Antibody Fv variants against the excreted virulence factor EspC

The binder covers a mostly helical surface of EspC, an excreted virulence factor associated with type VII (ESX) secretion in Actinomycetes. One helical stretch presents arginines and acidic residues among alanines and a tyrosine, and hydrophobic side chains from near the N-terminus lie alongside it.

Target: MVHQGKEFGVDLYELEKVAKVDFPVIAADYADAIGSCERLRSDLAQVLQRPEQFGGGTLGPVYQAYLELHDTVTGYLKETKTNLDDTAAALDRAASRYAETDEVARDELHRRAQSDPELSGKI

Starting Fv: VH: EVQLVQSGAEVKKPGESLKISCKGSGYTSTRYSIGWVRQMPGKGLEWMGDIISSDSKIYYSEKFKVQVTISADKSISTAYLQWSSLKASDTAMYYCARFSVGGGLASYYWGQGTLVTVSS VL: DIVMTQTPLSLSVTPGQPASISCRSSQSLFFLSFGNQLHWYLQKPGQSPQLLIYEASNRAEGVPDRFSGSGSGTDFTLKISRVEAEDVGVYYCMQALGIPDTFGQGTKVEIK

Structure prediction before any mutation:
Amino acid sequence: MVHQGKEFGVDLYELEKVAKVDFPVIAADYADAIGSCERLRSDLAQVLQRPEQFGGGTLGPVYQAYLELHDTVTGYLKETKTNLDDTAAALDRAASRYAETDEVARDELHRRAQSDPELSGKI
Amino acid sequence: EVQLVQSGAEVKKPGESLKISCKGSGYTSTRYSIGWVRQMPGKGLEWMGDIISSDSKIYYSEKFKVQVTISADKSISTAYLQWSSLKASDTAMYYCARFSVGGGLASYYWGQGTLVTVSS
Amino acid sequence: DIVMTQTPLSLSVTPGQPASISCRSSQSLFFLSFGNQLHWYLQKPGQSPQLLIYEASNRAEGVPDRFSGSGSGTDFTLKISRVEAEDVGVYYCMQALGIPDTFGQGTKVEIK
């Protein structure tokens, strides 16, 4: 990687785009999936209940197995989203620190960011 | 030559406020980025947070986020670490540090430390 | 938080003998084309920390060539080829990839 000048500014712009656009877009998809899982979680007791003619109540081992699997998958999704958010913050900090060391690179980063609709106003 | 000079040692009582400083020289005043590191007596180093001049953003360790405030005055190349209400557990040596391109983004330049003692 | 684990925590070395300090991170510190975001510091008695090695293997300016760093990803090593009296102090590894930055516990090096 080039660590100075306008070429370095291009690299910093790409790093900021990953941090402020690409990772947040992916994290939002995870947030949507988490929301869907939570809605399904609230409905599972009703969906898996025995009809009254079979004694009612929740299904035993089958219901418990689905619940455990569901909770495991939801937990994985939440952990992954947290990791994406943390990584985006770390990348953003890294770009800011590198931009401080090279005024030409910083100027190029800002010039490109201003002309990018997905990044404008976020730098 | 880059130098970081910290304010002098402080002896305080619990509940008092405190603001310590780290003045930099040997670089442009628009580059005031400074990190803060705590070292409790007989213990290791702990990063507390930093302020990055290029985006004026302050990054905190979650452990310290509500306990201290990091700030800077660009016009005098000085960073600050402050407490609104000190506790005895804040007794420690506090270092400021600055990264350099010549050392990657490692904390290359270090202040001399400010010893803060909080006792009743 | 990225956990940094140093071994050993204490080292007693005869002058002129080699020393080796291990540092392990809880996740990879390799950062694209910027290299491993792992740094080594020495804090001599009564002094501020000083940078020894940056990005795993690069000596900081003024650091003697008896100090070397190696490793990648999660496993890193600092070596002193011949320990001298001025090398006494506490050695810390530190990662600068994640927020917060985190230090290892420190390795105290003494002359016996």

All structures and outcomes here are computed predictions, not bench measurements. Binder residues carry HC (heavy chain) or LC (light chain), and residues without a prefix belong to the target. Numbering runs sequentially along each chain and follows no antibody scheme. Each round modifies the current lead, the best design so far, and is compared with it.

Round 1 combines HC Tyr59Asp in CDR-H2 with HC Phe99Ile in CDR-H3, and predicted affinity is lower. In the starting design, HC Tyr59 rests against Arg93, and HC Phe99 covers Arg97, Glu100 and Thr101. The variant cannot be placed reliably on the target, so its contacts offer no explanation.

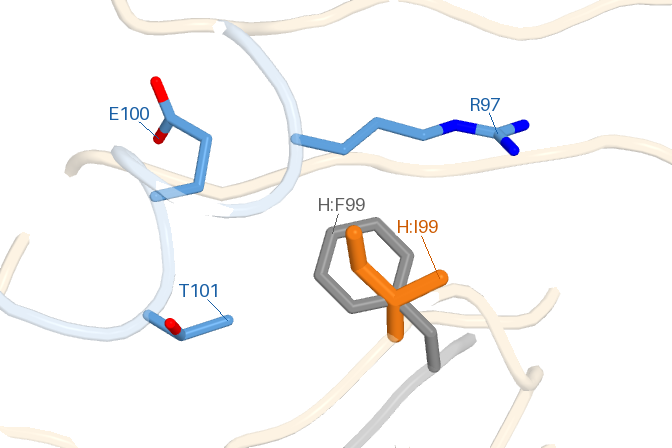
HC Phe99Ile near Arg97, Glu100 and Thr101, with the old side chain gray, the new one orange and target residues blue. Throughout, dashed lines are the polar contacts of just the one model drawn; the description keeps to bonds found in a majority of the models.

Round 2 pairs HC Phe99Leu with HC Val101Asn, both in CDR-H3, and predicted affinity is higher. The leucine keeps the packing on Arg97 and Thr101 but leaves Glu100, while the asparagine only grazes Thr101, where the valine packs. Elsewhere, HC Leu105 reaches Ala94 and LC Phe34 reaches Asp11, although HC Arg31 and HC Asp55 lose hydrogen bonds. The smaller leucine may let the loop settle against the helix, but neither replacement is tested alone. Both are carried forward.

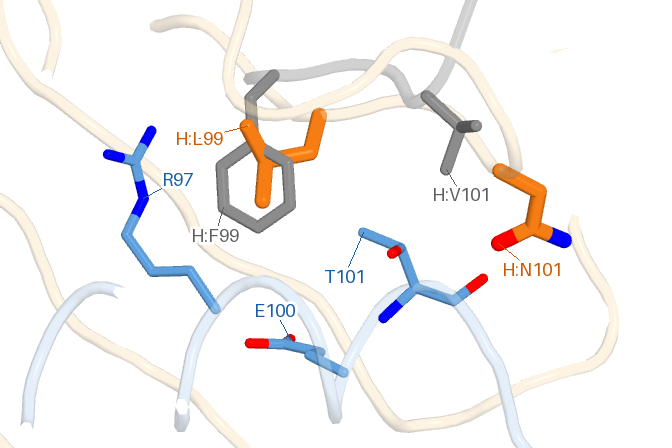
HC Phe99Leu and HC Val101Asn beside Arg97, Glu100 and Thr101.

In round 3, HC Ile52His in CDR-H2 and LC Ser33Arg in CDR-L1 give a poorer predicted binder. The histidine retains the isoleucine's packing on Ser96 and Arg97, adding a hydrogen bond to Ser96 and contact with Glu100. The arginine forms salt bridges with Asp11 and Glu14, where the serine hardly meets the target. HC Ser33 loses a backbone hydrogen bond to Glu100, but overall the contacts look favorable and do not explain the result.

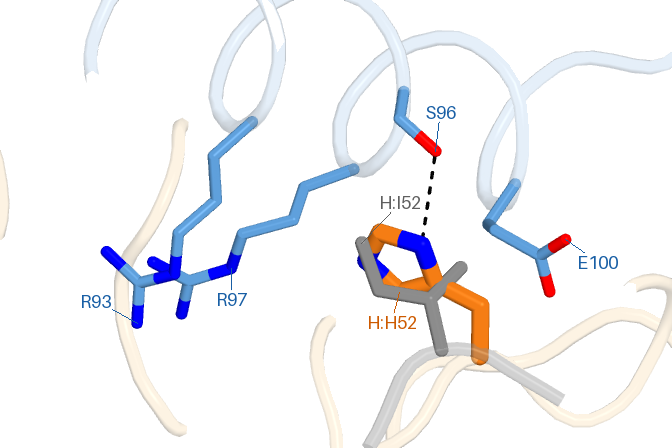
HC Ile52His with Arg93, Ser96, Arg97 and Glu100.

Round 4 introduces HC Leu105Ile in CDR-H3 and LC Ile99Val in CDR-L3, which together are expected to hurt badly. HC Ile105 still lies on Arg97 and Tyr98 but lacks the leucine's contact with Ala94 and its backbone hydrogen bond to Arg97. The shorter LC Val99 keeps Arg93 and no longer reaches Ala89 or Ala90. Alanines project little from a helix, so covering them plausibly takes side chains with enough reach.

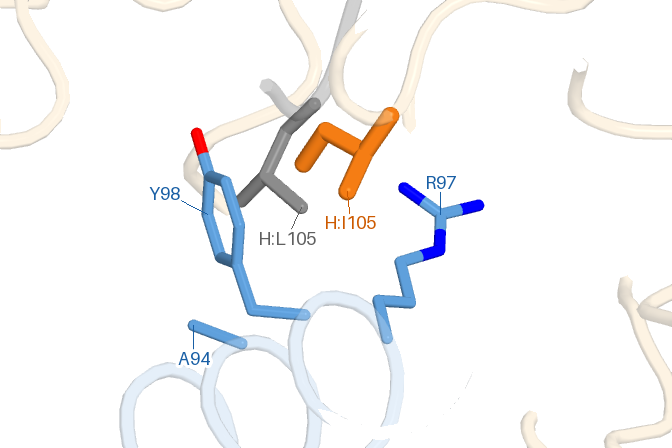
HC Leu105Ile next to Ala94, Arg97 and Tyr98.

Round 5 makes two replacements in CDR-H3, HC Asn101His and HC Leu105Tyr, and predicted affinity is much lower. The histidine gives up the asparagine's faint contact with Thr101. The tyrosine stays on Arg97 and Tyr98 but loses Ala94 and the backbone hydrogen bond to Arg97, and HC Leu99 comes away from Thr101. The two rings may fit poorly enough to shift the loop.

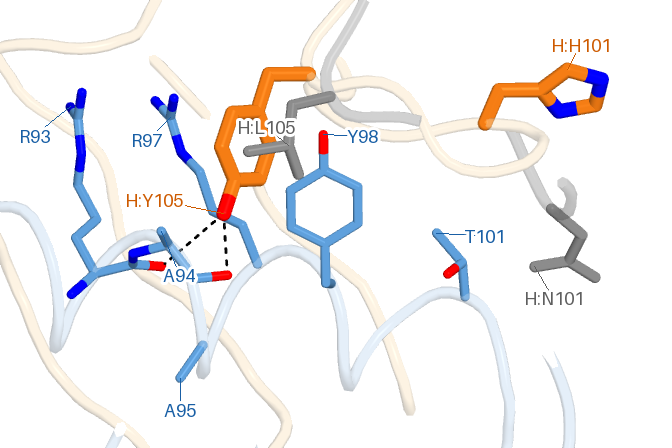
HC Leu105Tyr and HC Asn101His with target residues including Ala94, Arg97, Tyr98 and Thr101.

With LC Phe34Tyr and LC Gln37Tyr, both in CDR-L1, round 6 yields a far poorer predicted binder. In the current lead, LC Phe34 sits among His3, Phe8, Asp11, Leu12, Leu15 and Tyr98, and LC Gln37 hydrogen bonds to Tyr98. The variant has no dependable modelled complex. A hydroxyl could be costly to bury in this largely hydrophobic patch, and a second ring could crowd it, but both ideas are inferences from the old contacts.

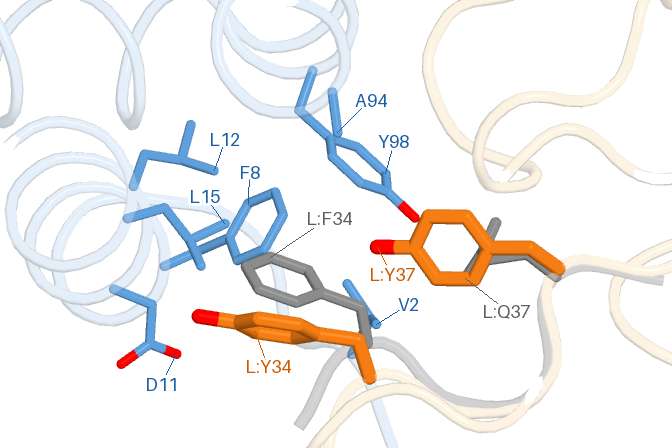
LC Phe34Tyr and LC Gln37Tyr with target residues including Phe8, Leu12, Leu15 and Tyr98.

Round 7 introduces HC Ser33Tyr in CDR-H1 and LC Phe31Leu in CDR-L1, and the pair is expected to help. HC Tyr33 trades the serine's backbone hydrogen bond to Glu100 for packing on Arg97, whose flat, charged end suits an aromatic partner. LC Leu31 only brushes Leu15, Leu91 and Ala94, which the phenylalanine covers. Arg97 loses its bond to the HC Leu105 backbone but gains one to the LC Ala96 backbone, plus a salt bridge with LC Asp101. Fuller engagement of Arg97 may outweigh the lost packing, though the credit cannot be divided. Both replacements join the current lead.

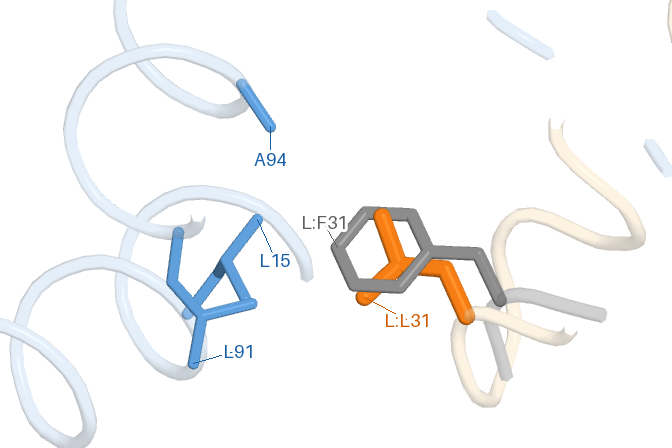
LC Phe31Leu beside Leu15, Leu91 and Ala94.

Round 8 tries HC Tyr32His in CDR-H1 with HC Ile52Lys, and predicted affinity is lower. The histidine lacks the tyrosine's backbone hydrogen bond to Glu100. The lysine hydrogen bonds to Ser96 and still meets Glu100, but gives up the isoleucine's packing on Ser96 and Arg97. HC Lys57 also loses its salt bridge with Asp92. Added positive charge may be unwelcome so near the target's arginines.

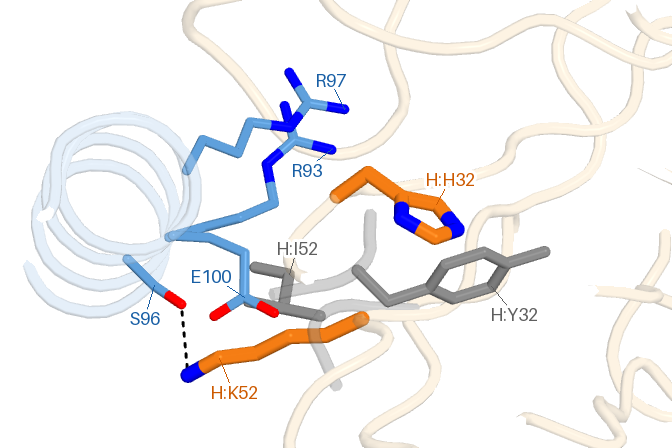
HC Ile52Lys and HC Tyr32His near Arg93, Ser96, Arg97 and Glu100.

In round 9, HC Ser54His in CDR-H2 and HC Leu105Asp are together expected to hurt. The serine's hydrogen bonds to Glu100 give way to a glancing contact. The aspartate makes no lasting contact where the leucine covers Ala94, Arg97 and Tyr98. Despite the nearby arginine, a short, charged side chain is probably a poor substitute for that nonpolar packing.

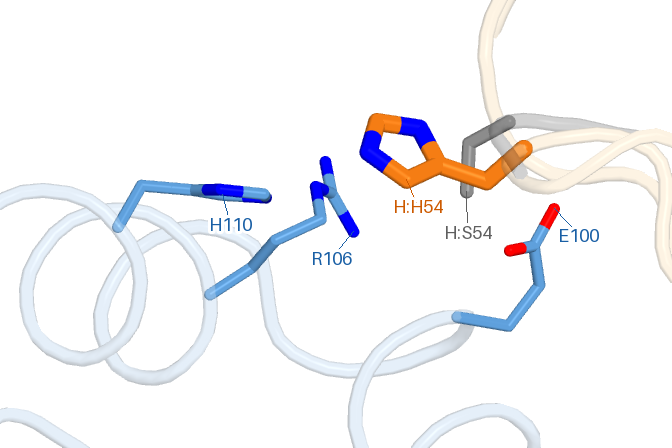
HC Ser54His with Glu100, Arg106 and His110.

Round 10 combines HC Arg31Trp in CDR-H1 with LC Asp101Lys in CDR-L3, giving a much poorer predicted binder. In the current lead, HC Arg31 lies along Glu100, Glu103 and Arg106 and pairs with the charge of Glu103, while LC Asp101 forms salt bridges with Arg93 and Arg97. The variant's position on the target is uncertain. Repulsion between the lysine and those two arginines is a plausible cause, although the tryptophan may contribute.

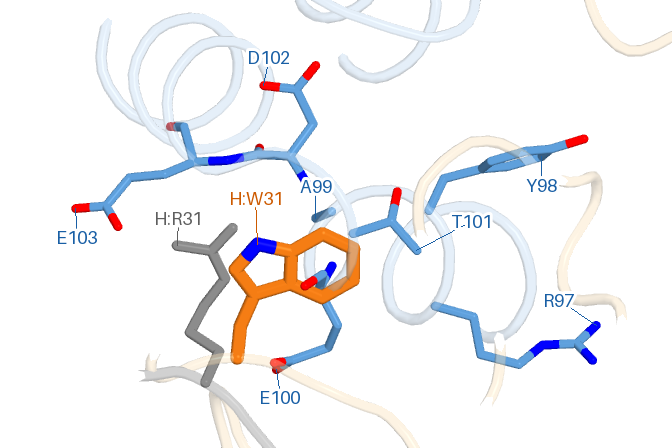
HC Arg31Trp, laid onto the earlier design's pose, with the target stretch from Arg97 to Glu103.

Round 11 applies HC Leu105Ile and LC Ile99Val again, now to the lead from round 7, and predicted affinity is lower. HC Ile105 again misses Ala94, and LC Val99 loses Ala89 but this time holds Ala90 as well as Arg93. The penalty is milder than in round 4, which would fit with more of the alanine surface staying covered.

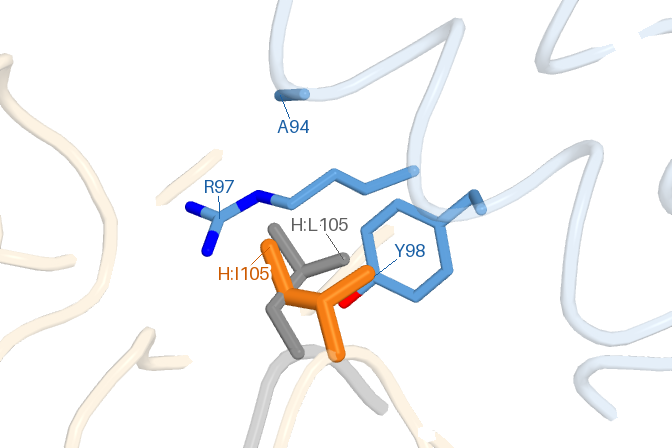
HC Leu105Ile alongside Ala94, Arg97 and Tyr98.

Round 12 tests HC Ser54Lys alone, and predicted affinity is about the same. The serine's backbone and side-chain hydrogen bonds to Glu100 disappear, and the lysine merely skims Arg106. Those bonds seem to add little, perhaps because water can satisfy the same groups. The current lead keeps its serine.

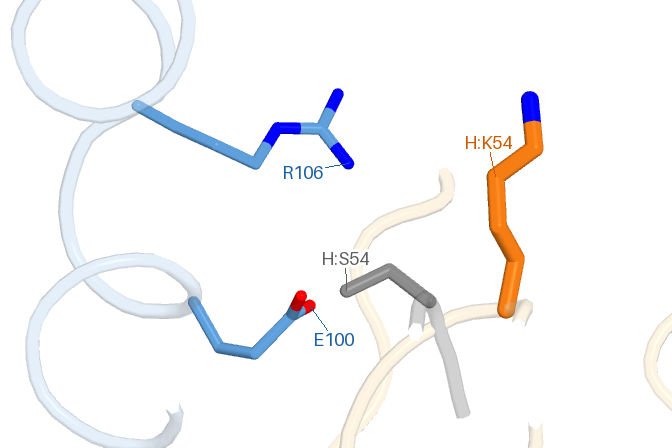
HC Ser54Lys near Glu100 and Arg106.

Round 13 tests HC Ser107Leu in CDR-H3 alone, and the variant is a better predicted binder. Neither side chain has a persistent contact with the target, so the contacts do not account for the gain. An effect on loop shape or on packing within the Fv is possible. The replacement is carried forward.

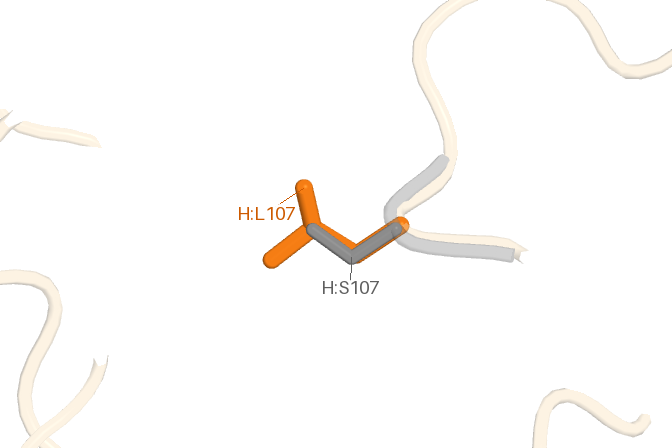
HC Ser107Leu, with no target residue close enough to be drawn.

Round 14 pairs HC Ile52Trp with LC Ser33Asp, and predicted affinity is far lower. The tryptophan keeps the isoleucine's contacts with Ser96 and Glu100 but loses Arg97, which also exchanges its bond to the LC Ala96 backbone for one to HC Tyr33. LC Ser33 only brushes Met1 and Asp11, whereas the aspartate puts negative charge beside Asp11 and Glu14. Bulk at one site and repulsion at the other could both contribute.

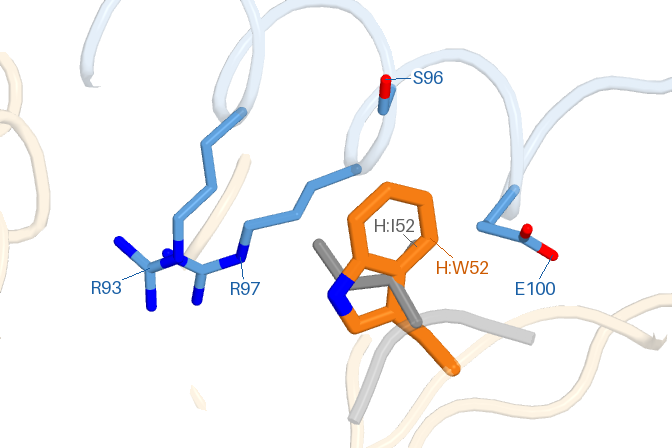
HC Ile52Trp beside Arg93, Ser96, Arg97 and Glu100.

In round 15, HC Asp55Ser in CDR-H2 and HC Asn101Leu leave predicted affinity essentially unchanged. The serine drops the aspartate's hydrogen bond to Ser96, while the leucine rests on Gln4 and Asp102 in place of the asparagine's marginal contacts. HC Ser53 gains hydrogen bonds to Glu100, and LC Glu55 lets go of His3. These changes may cancel or may each matter little. Neither replacement is kept.

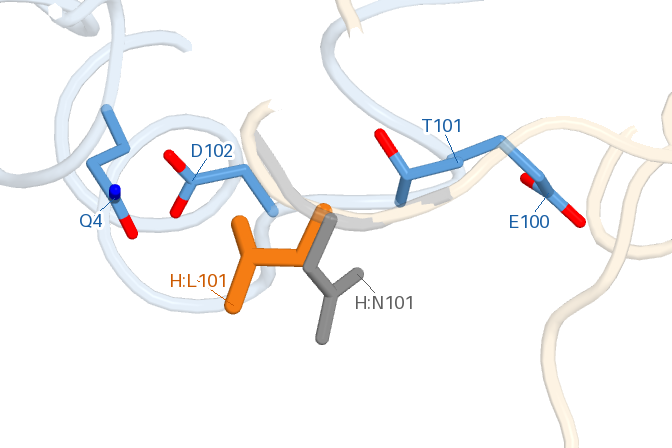
HC Asn101Leu with Gln4, Glu100, Thr101 and Asp102.

Round 16 makes HC Leu105Ile by itself, and it is expected neither to help nor to hurt. Contact with Ala94 goes, while packing on Arg97 and Tyr98 remains, so the Ala94 contact appears dispensable here. This points toward LC Ile99Val, or the combination, as the source of the penalties in rounds 4 and 11, although those rounds start from different leads. The leucine stays.

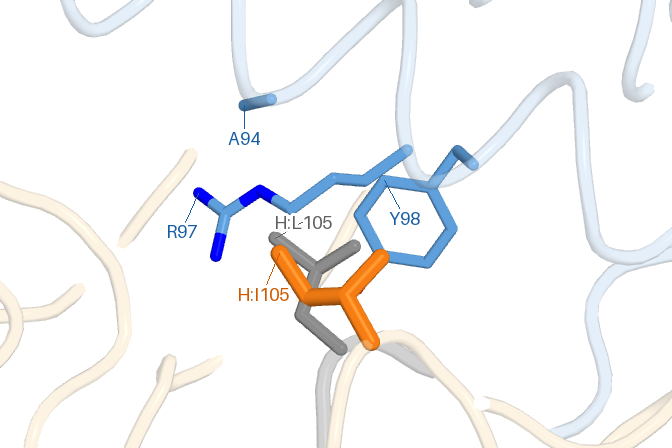
HC Leu105Ile near Ala94, Arg97 and Tyr98.

Round 17 combines HC Ser53Ile in CDR-H2 with LC Ile99Val, and the result is a poorer predicted binder. HC Ser53 only grazes Glu100, and the isoleucine finds no stable partner. LC Val99 keeps Arg93 but loses Ala89 and Ala90. Every variant with this valine has lower predicted affinity, which suggests that the isoleucine's extra reach matters, though the valine is never tested alone.

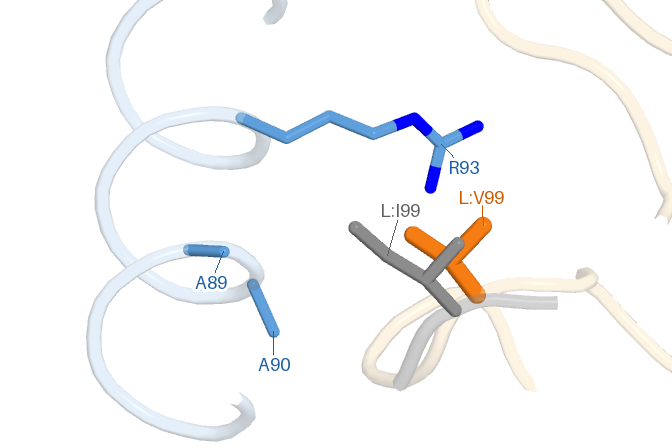
LC Ile99Val beside Ala89, Ala90 and Arg93.

The best design overall is the lead from round 13, which carries HC Ser33Tyr, HC Phe99Leu, HC Val101Asn, HC Ser107Leu and LC Phe31Leu. It is a far better predicted binder than the start, and its interface is modelled with moderate confidence.

Final Fv: VH: EVQLVQSGAEVKKPGESLKISCKGSGYTSTRYYIGWVRQMPGKGLEWMGDIISSDSKIYYSEKFKVQVTISADKSISTAYLQWSSLKASDTAMYYCARLSNGGGLALYYWGQGTLVTVSS VL: DIVMTQTPLSLSVTPGQPASISCRSSQSLFLLSFGNQLHWYLQKPGQSPQLLIYEASNRAEGVPDRFSGSGSGTDFTLKISRVEAEDVGVYYCMQALGIPDTFGQGTKVEIK

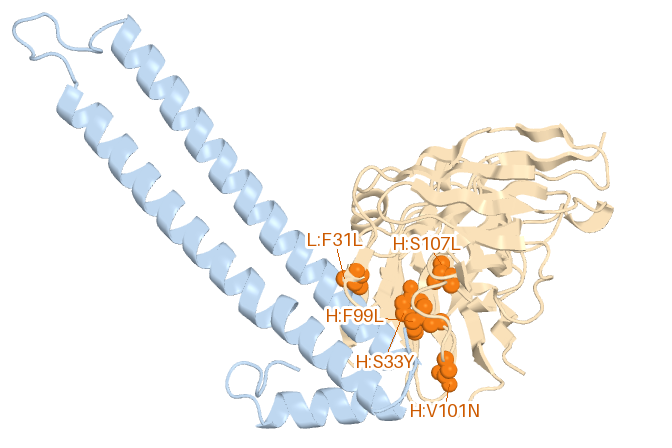
The final complex, with the target pale blue, the binder pale orange and side chains that differ from the start as orange spheres.

Against this target, the predictions favor a binder that surrounds Arg93 and Arg97 with both negative charge and nonpolar packing. HC Asp50 pairs with Arg93, and LC Asp101 with both arginines. HC Trp47 and HC Tyr59 lie against Arg93, while HC Tyr33, HC Ile52, HC Leu99 and HC Leu105 enclose Arg97. Medium-sized aliphatic side chains fare best at the last three positions, with leucine and isoleucine about equal at HC 105. On the light chain, the favored designs keep LC Ile99 over Ala89 and Ala90, LC Phe34 in the patch around Phe8, Leu12 and Leu15, and polar LC Gln37 bonded to Tyr98. Leucine is also preferred to serine at HC 107, away from direct contact, while HC 54, HC 55 and HC 101 tolerate some variation.

The predictions disfavor variants that put like charges together, as with lysine at LC 101 or aspartate at LC 33. The same holds for those with rings or charges at HC 52 or HC 105, tyrosines at LC 34 and LC 37, or a shorter side chain at LC 99. These warnings come from paired replacements, so each is less certain for a single position than for the pair. Extra hydrogen bonds and salt bridges do not by themselves ensure higher predicted affinity.